Student: The target is an ESAT-6-like protein: MQIRVDYEQVHQSASMIKQKAAQYDETIQKIYSRMYQMQSVWQGSDNQAFIDKLEQFKPQLNRMTEIIEQYALYLQKSADNYQALLQDRIMKAKNLA
The starting nanobody is: QVQLQESGGGLVQAGGSLRLSCTTSGFVGDILILSWFRQAPGEEREFVGAIRTLVGRTDYADSVKGRFTISRDNAKNTFYLQMNSLKTEDTAVYYCAASTSTSDPRTLPYEYWGQGTQVTVSS

Co-folded model of the target and the binder:
């Protein structure tokens, strides 16, 4: 009997989450980069108030990247651990007479 | 075990450039942050810059921003510190460090450190 299932799906999910984390973080940095470029050509108190507000949110958006990174690593480690336990059980089952 | 090895240090004139390398080996798949620190004689170790391995974002100390650039070559398991417009105050031993944490790269307690490479900037 072959047991080869959930850890591969979890590895695939971890890989997908890593990819999405990179896309999310790139998008956030591009938004802020574009905003700073606008600051150089758009003057006024309303623009500065908008920039100040977005700067207040930046730490929260960066923390989301950190959380997603940790979750992806957690999933990878969990899948690795499950795979190791499953391989050990398969080896022990093969050694029984 | 993650192992880190710096190279590329040396003597350079002020205004010059130097590229440091940090080669990583061992279980590098768990490393989420790679960073550079430096320490001048009689001073505390100082954050220089870092890169987040999953998302590729870099962060730099204000004192080096615009002059130093971090990059990676994943095929060689190496990351770099390109130092341009060097000043005498950049003289220090430079260390690479690595962490499995995604906390603030400036203050987190790094698990893995290299042995350091000397950079000396002469006037």
């Amino acid at each position: 009997m072959q047991i080869r299932v959930d850890y591969e799906q979890v590895h695939q999910s971890a890989s997908m989450i890593k990819q999405k984390a990179a896309q999310y973080d790139e998008t956030i940095q591009k938004i802020y980069s574009r905003m700073y470029q606008m600051q150089s050509v758009w003057q006024g108190s309303d623009n500065q108030a908008f920039i100040d507000k977005l700067e207040q949110f930046k730490p929260q958006l960066n923390r989301m990247t950190e959380i997603i990174e940790q979750y992806a690593l957690y999933l990878q480690k969990s899948a690795d651990n499950y795979q190791a336990l499953l391989q050990d059980r398969i080896m022990k089952a093969k050694n029984l007479a | 075990q993650v192992q880190l090895q710096e190279s590329g240090g040396g003597l350079v004139q002020a205004g010059g450039s130097l590229r440091l390398s940090c080669t990583t080996s061992g279980f590098v798949g768990d490393i989420l942050i790679l960073s550079w620190f430096r320490q001048a004689p009689g001073e505390e170790r100082e954050f220089v810059g870092a890169i987040r391995t999953l998302v590729g974002r870099t962060d730099y100390a204000d004192s080096v921003k615009g002059r130093f650039t971090i990059s990676r070559d994943n095929a060689k398991n190496t990351f770099y510190l390109q130092m341009n417009s060097l000043k005498t105050e950049d003289t220090a031993v430079y260390y690479c460090a690595a962490s499995t944490s995604t906390s603030d790269p400036r203050t987190l307690p790094y698990e893995y450190w290299g042995q350091g490479t000397q950079v000396t900037v002469s006037s």
Every structure and effect here is computed rather than measured, with outcomes drawn from comparing predicted interfaces.

Counting sequentially along each chain, the binder's T100 in CDR3 only grazes target Q70 and L73. Is T100Y a good or bad idea for binding?

Tutor: Neither, really. Predicted binding holds steady, so the start remains the incumbent. Tyrosine just brushes L73, apparently adding little. Elsewhere, binder D30 gains a salt bridge to target K18, while binder R52 loses one to E66.

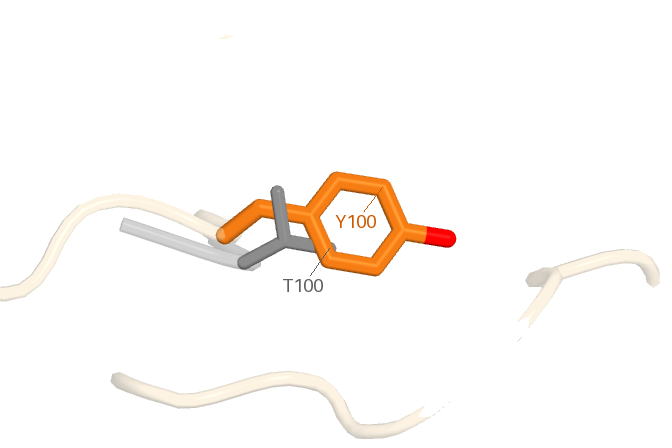
T100Y, with the old side chain gray and the new one orange; target residues, blue in close-ups, are too distant to appear here. Each close-up shows one of several predicted models, with close polar atoms joined by dashes; the description keeps to bonds found in a majority of the models.

Student: The binder's R52, in CDR2, forms salt bridges with target E66 and E69. Is the R52N mutant tighter or looser than the incumbent?

Tutor: Far looser, by prediction, with no reliable placement on the target. Asparagine is short and neutral, so it probably cannot replace those charge pairs.

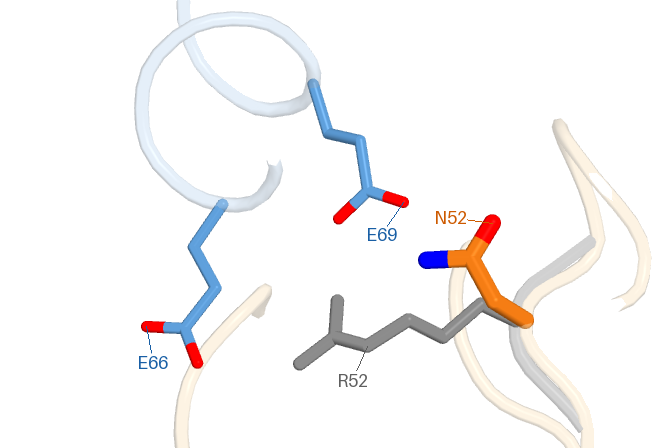
R52N overlaid on the earlier pose, with target E66 and E69.

Student: Does R52Q, replacing that same bridging arginine, tend to improve or spoil binding?

Tutor: It is predicted to spoil it badly, and no convincing complex emerges. Glutamine reaches further than asparagine but still offers the glutamates no positive charge.

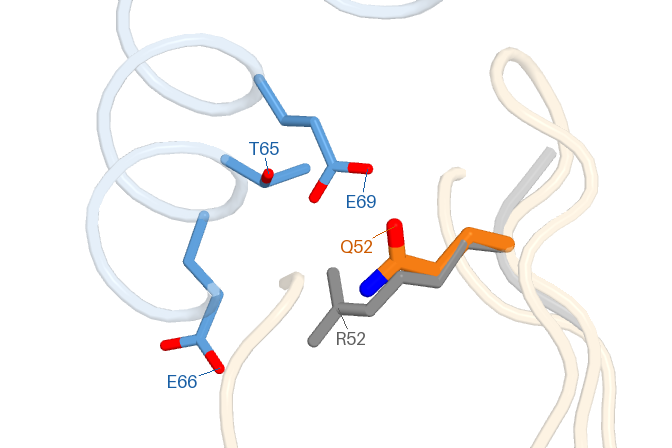
R52Q overlaid on the earlier pose, with target T65, E66 and E69.

Student: V55 in CDR2 rests against target A21, A22, D25 and T65. Is V55Y a good idea?

Tutor: A bad one: predicted binding drops sharply and the pose becomes uncertain. Valine fits against two helical stretches, where an aromatic ring is probably too bulky.

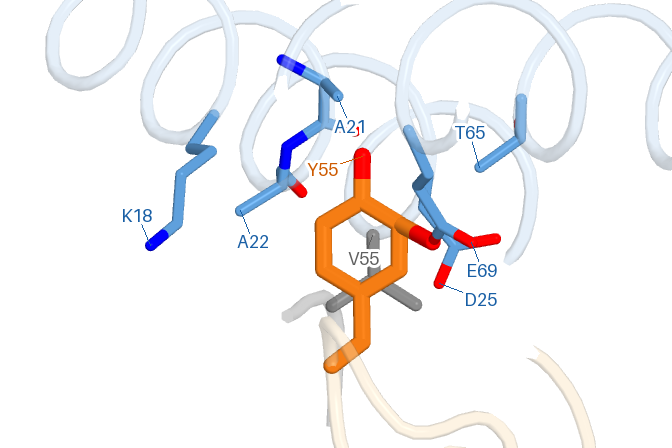
V55Y among target K18, A21, A22, D25, T65 and E69.

Student: S101 in CDR3 only skims target Q70. Does S101I bind more tightly or loosely?

Tutor: More tightly in the prediction, making it the incumbent. Isoleucine also only skims Q70, while binder T102 trades a hydrogen bond to the E66 backbone for one to E69. The loop may settle differently, but the contacts don't clearly explain the gain.

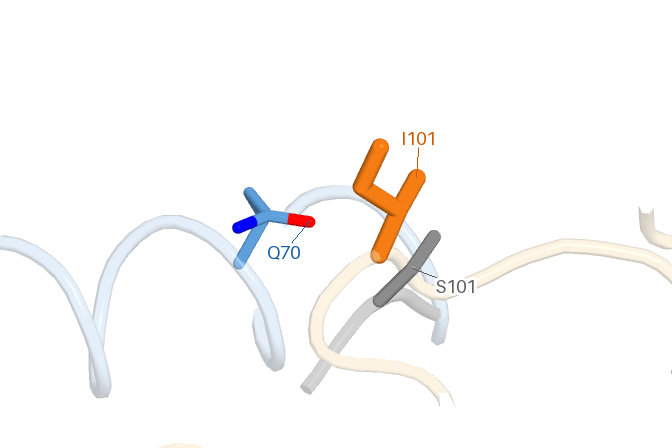
S101I beside target Q70.

Student: In this incumbent, D30 of CDR1 lies against target K77 and forms a salt bridge with it. Does D30I help or harm binding?

Tutor: It is expected to harm it greatly, leaving no dependable pose. A hydrocarbon side chain cannot pair with lysine's charge, which is the likely cost.

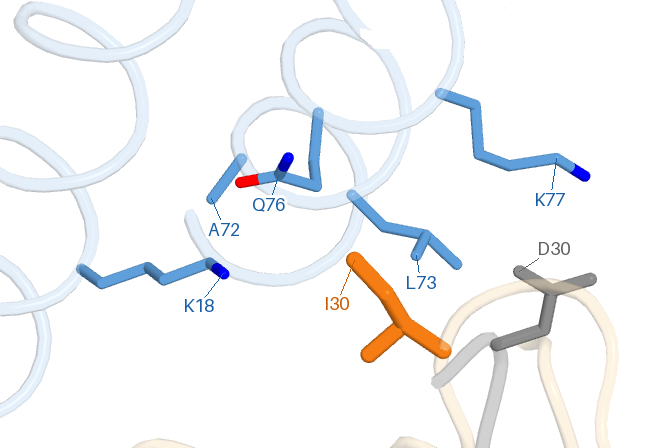
D30I overlaid on the earlier pose, near target K18, L73 and K77.

Student: R52K keeps a positive charge where arginine bridges target E66 and E69. Good idea or bad?

Tutor: Bad; computed binding falls steeply, and the binder has no trustworthy placement. Charge alone seems insufficient. Arginine's longer reach and flat guanidinium group, which donates several hydrogen bonds, probably matter too.

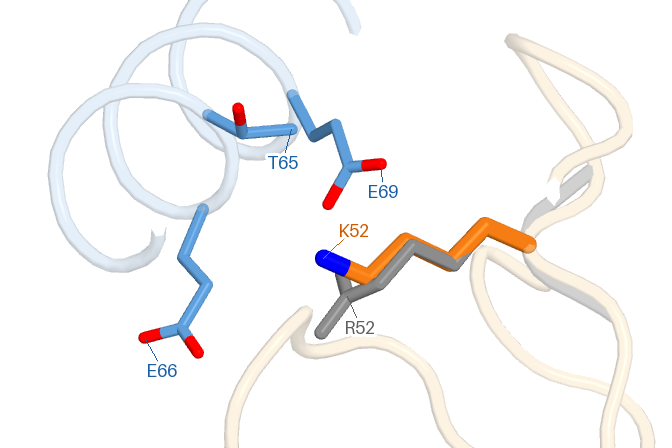
R52K overlaid on the earlier pose, with target T65, E66 and E69.

Student: And R52T, facing those same glutamates: tighter or looser?

Tutor: Much looser, as modelled, again without a settled pose. Threonine is uncharged and presumably too short to span the gap.

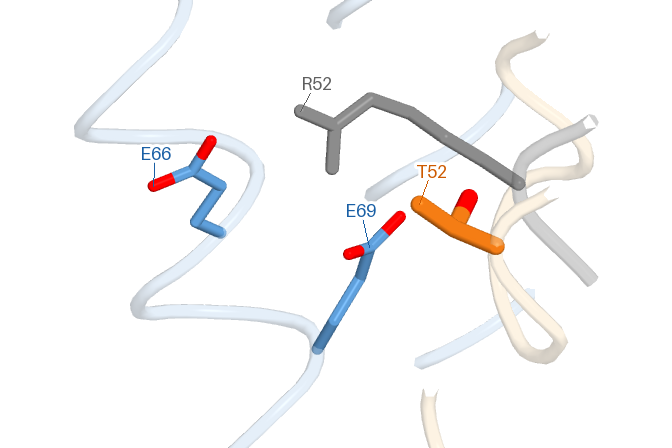
R52T with target E66 and E69.

Student: The binder's I101 makes only glancing contact with target Q70. Does I101Q improve or spoil binding?

Tutor: The prediction suggests neither, so I101 stays. Glutamine makes no lasting target contact yet does about as well, which argues against hydrophobic contact as the reason isoleucine beats serine.

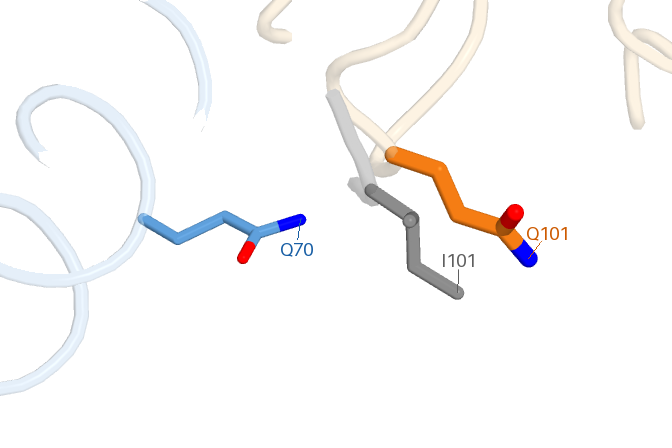
I101Q beside target Q70.

Student: Binder V55 now touches target E69 as well as A21, A22, D25 and T65. Is V55T a good move?

Tutor: No, predicted binding drops a long way, and the pose is unreliable. Threonine has nearly valine's shape, with a hydroxyl replacing a methyl. Burying that polar group is probably costly, so size is unlikely to be the only requirement.

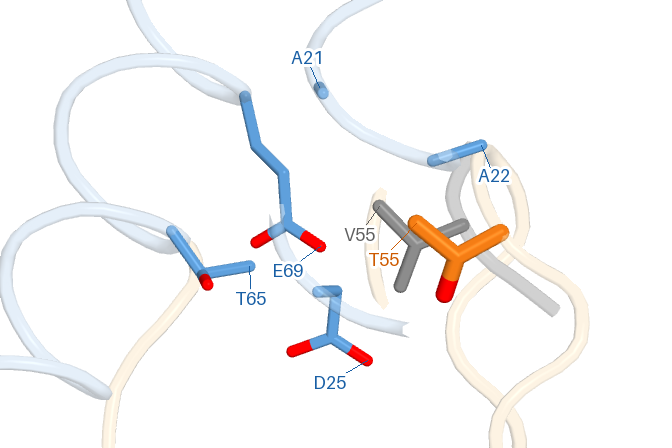
V55T overlaid on the earlier pose, with target A21, A22, D25, T65 and E69.

Student: L32 in CDR1 leans on target Q70 and L73. Is L32F tighter or looser than the incumbent?

Tutor: Looser, by prediction. Phenylalanine keeps L73 but loses Q70. Binder D30 switches its salt bridge from K77 to K18, and binder V55 loses touch with E69, suggesting that the ring nudges the interface out of place.

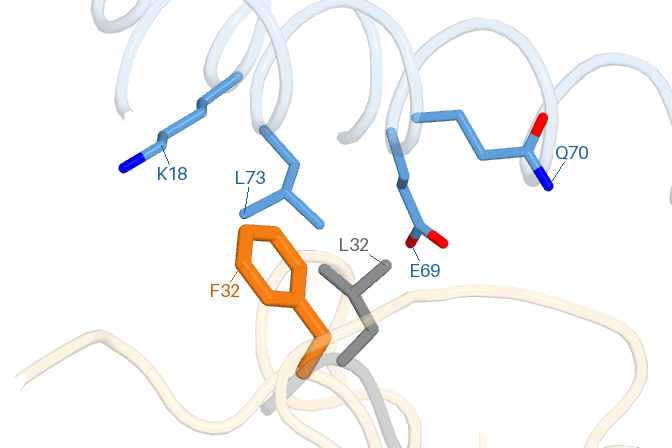
L32F with target K18, E69, Q70 and L73.

Student: L54 in CDR2 sits against target K18 and E69. Does L54I improve binding or spoil it?

Tutor: It improves predicted binding and joins S101I in the incumbent. Isoleucine touches the same residues, while binder D30 loses its packing against K77 but keeps the salt bridge. Branching nearer the backbone may steady the loop, though the contacts leave the gain unexplained.

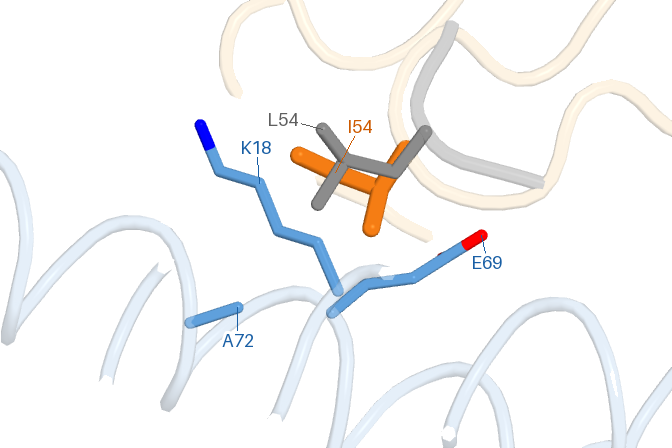
L54I with target K18, E69 and A72.

Student: R57 in CDR2 lies along target D25 and Q29, forming a salt bridge with D25. Is R57Y a good or bad idea?

Tutor: Bad. Expected affinity plunges, and no credible pose appears. Tyrosine offers bulk but no positive charge, so losing the D25 pairing is the likely cause.

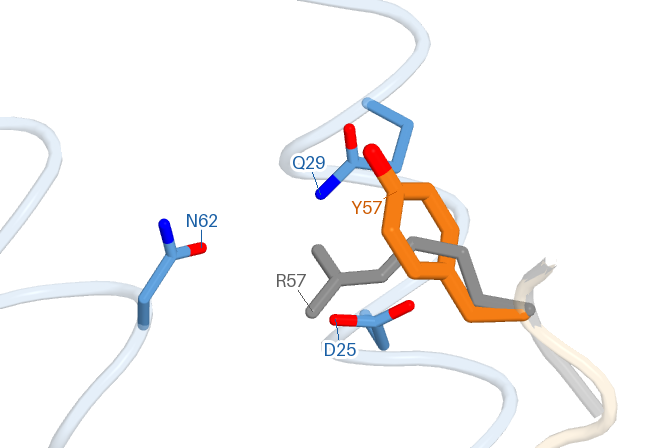
R57Y overlaid on the earlier pose, with target D25, Q29 and N62.

Student: The binder's I54 contacts target K18 and E69. Is the I54E mutant tighter or looser?

Tutor: Far looser in the model, with its placement unresolved. Glutamate could in principle pair with K18, but repulsion from E69 and lost nonpolar packing probably outweigh that.

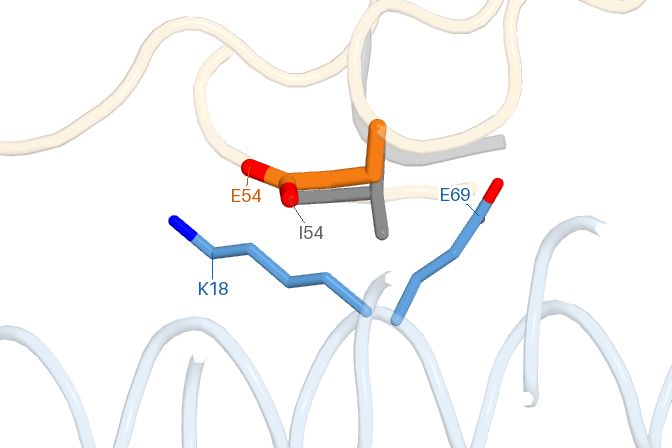
I54E overlaid on the earlier pose, with target K18 and E69.

Student: T102 in CDR3 presses against target E66 and Q70 and hydrogen-bonds to E69. Does T102S help or hurt?

Tutor: It helps predicted binding and is carried forward. Serine keeps the E66 contact and the E69 bond, adds a hydrogen bond to the E66 backbone, and bonds to Q70 through its own backbone. The backbone of binder T100 also bonds to Q70, while binder L32 and D30 regain packing against Q70 and K77, respectively. Removing the methyl may let the loop sit closer.

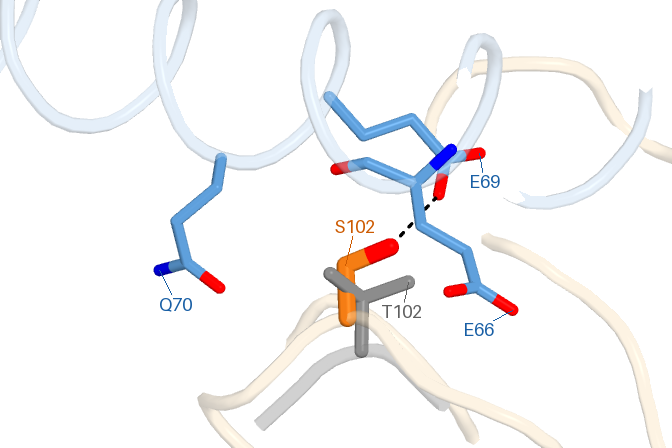
T102S with target E66, E69 and Q70.

Student: Binder R52 now forms its salt bridge with target E69 alone. Is R52H a good idea here?

Tutor: No, computed binding falls far below the incumbent's. Histidine touches E69 and hydrogen-bonds to it, but the salt bridge is gone. Binder S102 also loses its bond to the E66 backbone and gains one from its own backbone to target R63. Histidine is shorter and mostly neutral, which probably makes it a poor substitute.

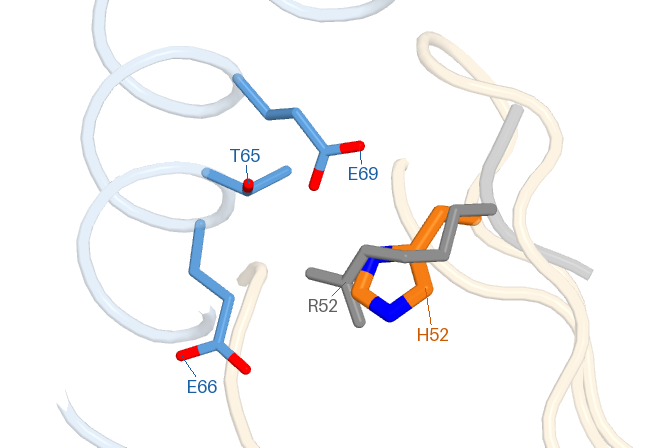
R52H with target T65, E66 and E69.

Student: Binder D30 still rests on target K77 and pairs with its charge. On this incumbent, is D30I tighter or looser?

Tutor: Again predicted to be much looser. The nanobody adopts a different pose, with I30 against target S33 and Y36. That suggests the aspartate helps hold the original orientation.

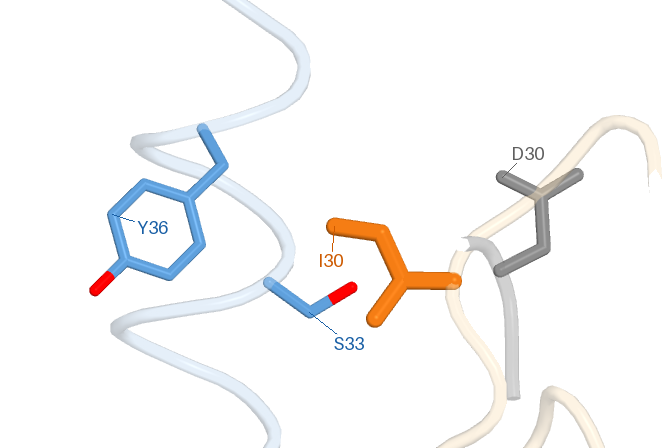
D30I with the earlier binder overlaid on the new pose, beside target S33 and Y36.

Student: Which design comes out best overall?

Tutor: L54I+S101I+T102S, which has a confidently modelled interface and is predicted to bind far better than the start. Its sequence is: QVQLQESGGGLVQAGGSLRLSCTTSGFVGDILILSWFRQAPGEEREFVGAIRTIVGRTDYADSVKGRFTISRDNAKNTFYLQMNSLKTEDTAVYYCAASTISSDPRTLPYEYWGQGTQVTVSS

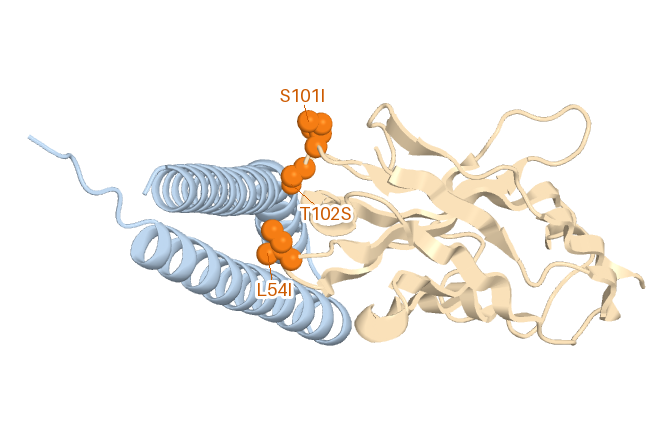
The final complex, with the target pale blue, the binder pale orange and the side chains of L54I+S101I+T102S as orange spheres.

Student: So what does this target want from a binder?

Tutor: The predictions favor complementary charges around a compact nonpolar patch on the target's helices. That means arginine at binder position 52 for target E69, arginine at 57 for D25, and aspartate at 30 for K77. For packing, they favor valine at 55 against A21, A22 and T65, isoleucine at 54 against K18 and E69, and leucine at 32 against Q70 and L73.

In CDR3, they prefer a small serine at 102, hydrogen-bonding to target E66, E69 and Q70. Position 101 takes isoleucine or glutamine about equally well, as 100 takes threonine or tyrosine.

They argue against replacing the charged anchors, even with lysine at 52, and against aromatic rings at 32 or 55, a hydroxyl at 55, or a negative charge at 54.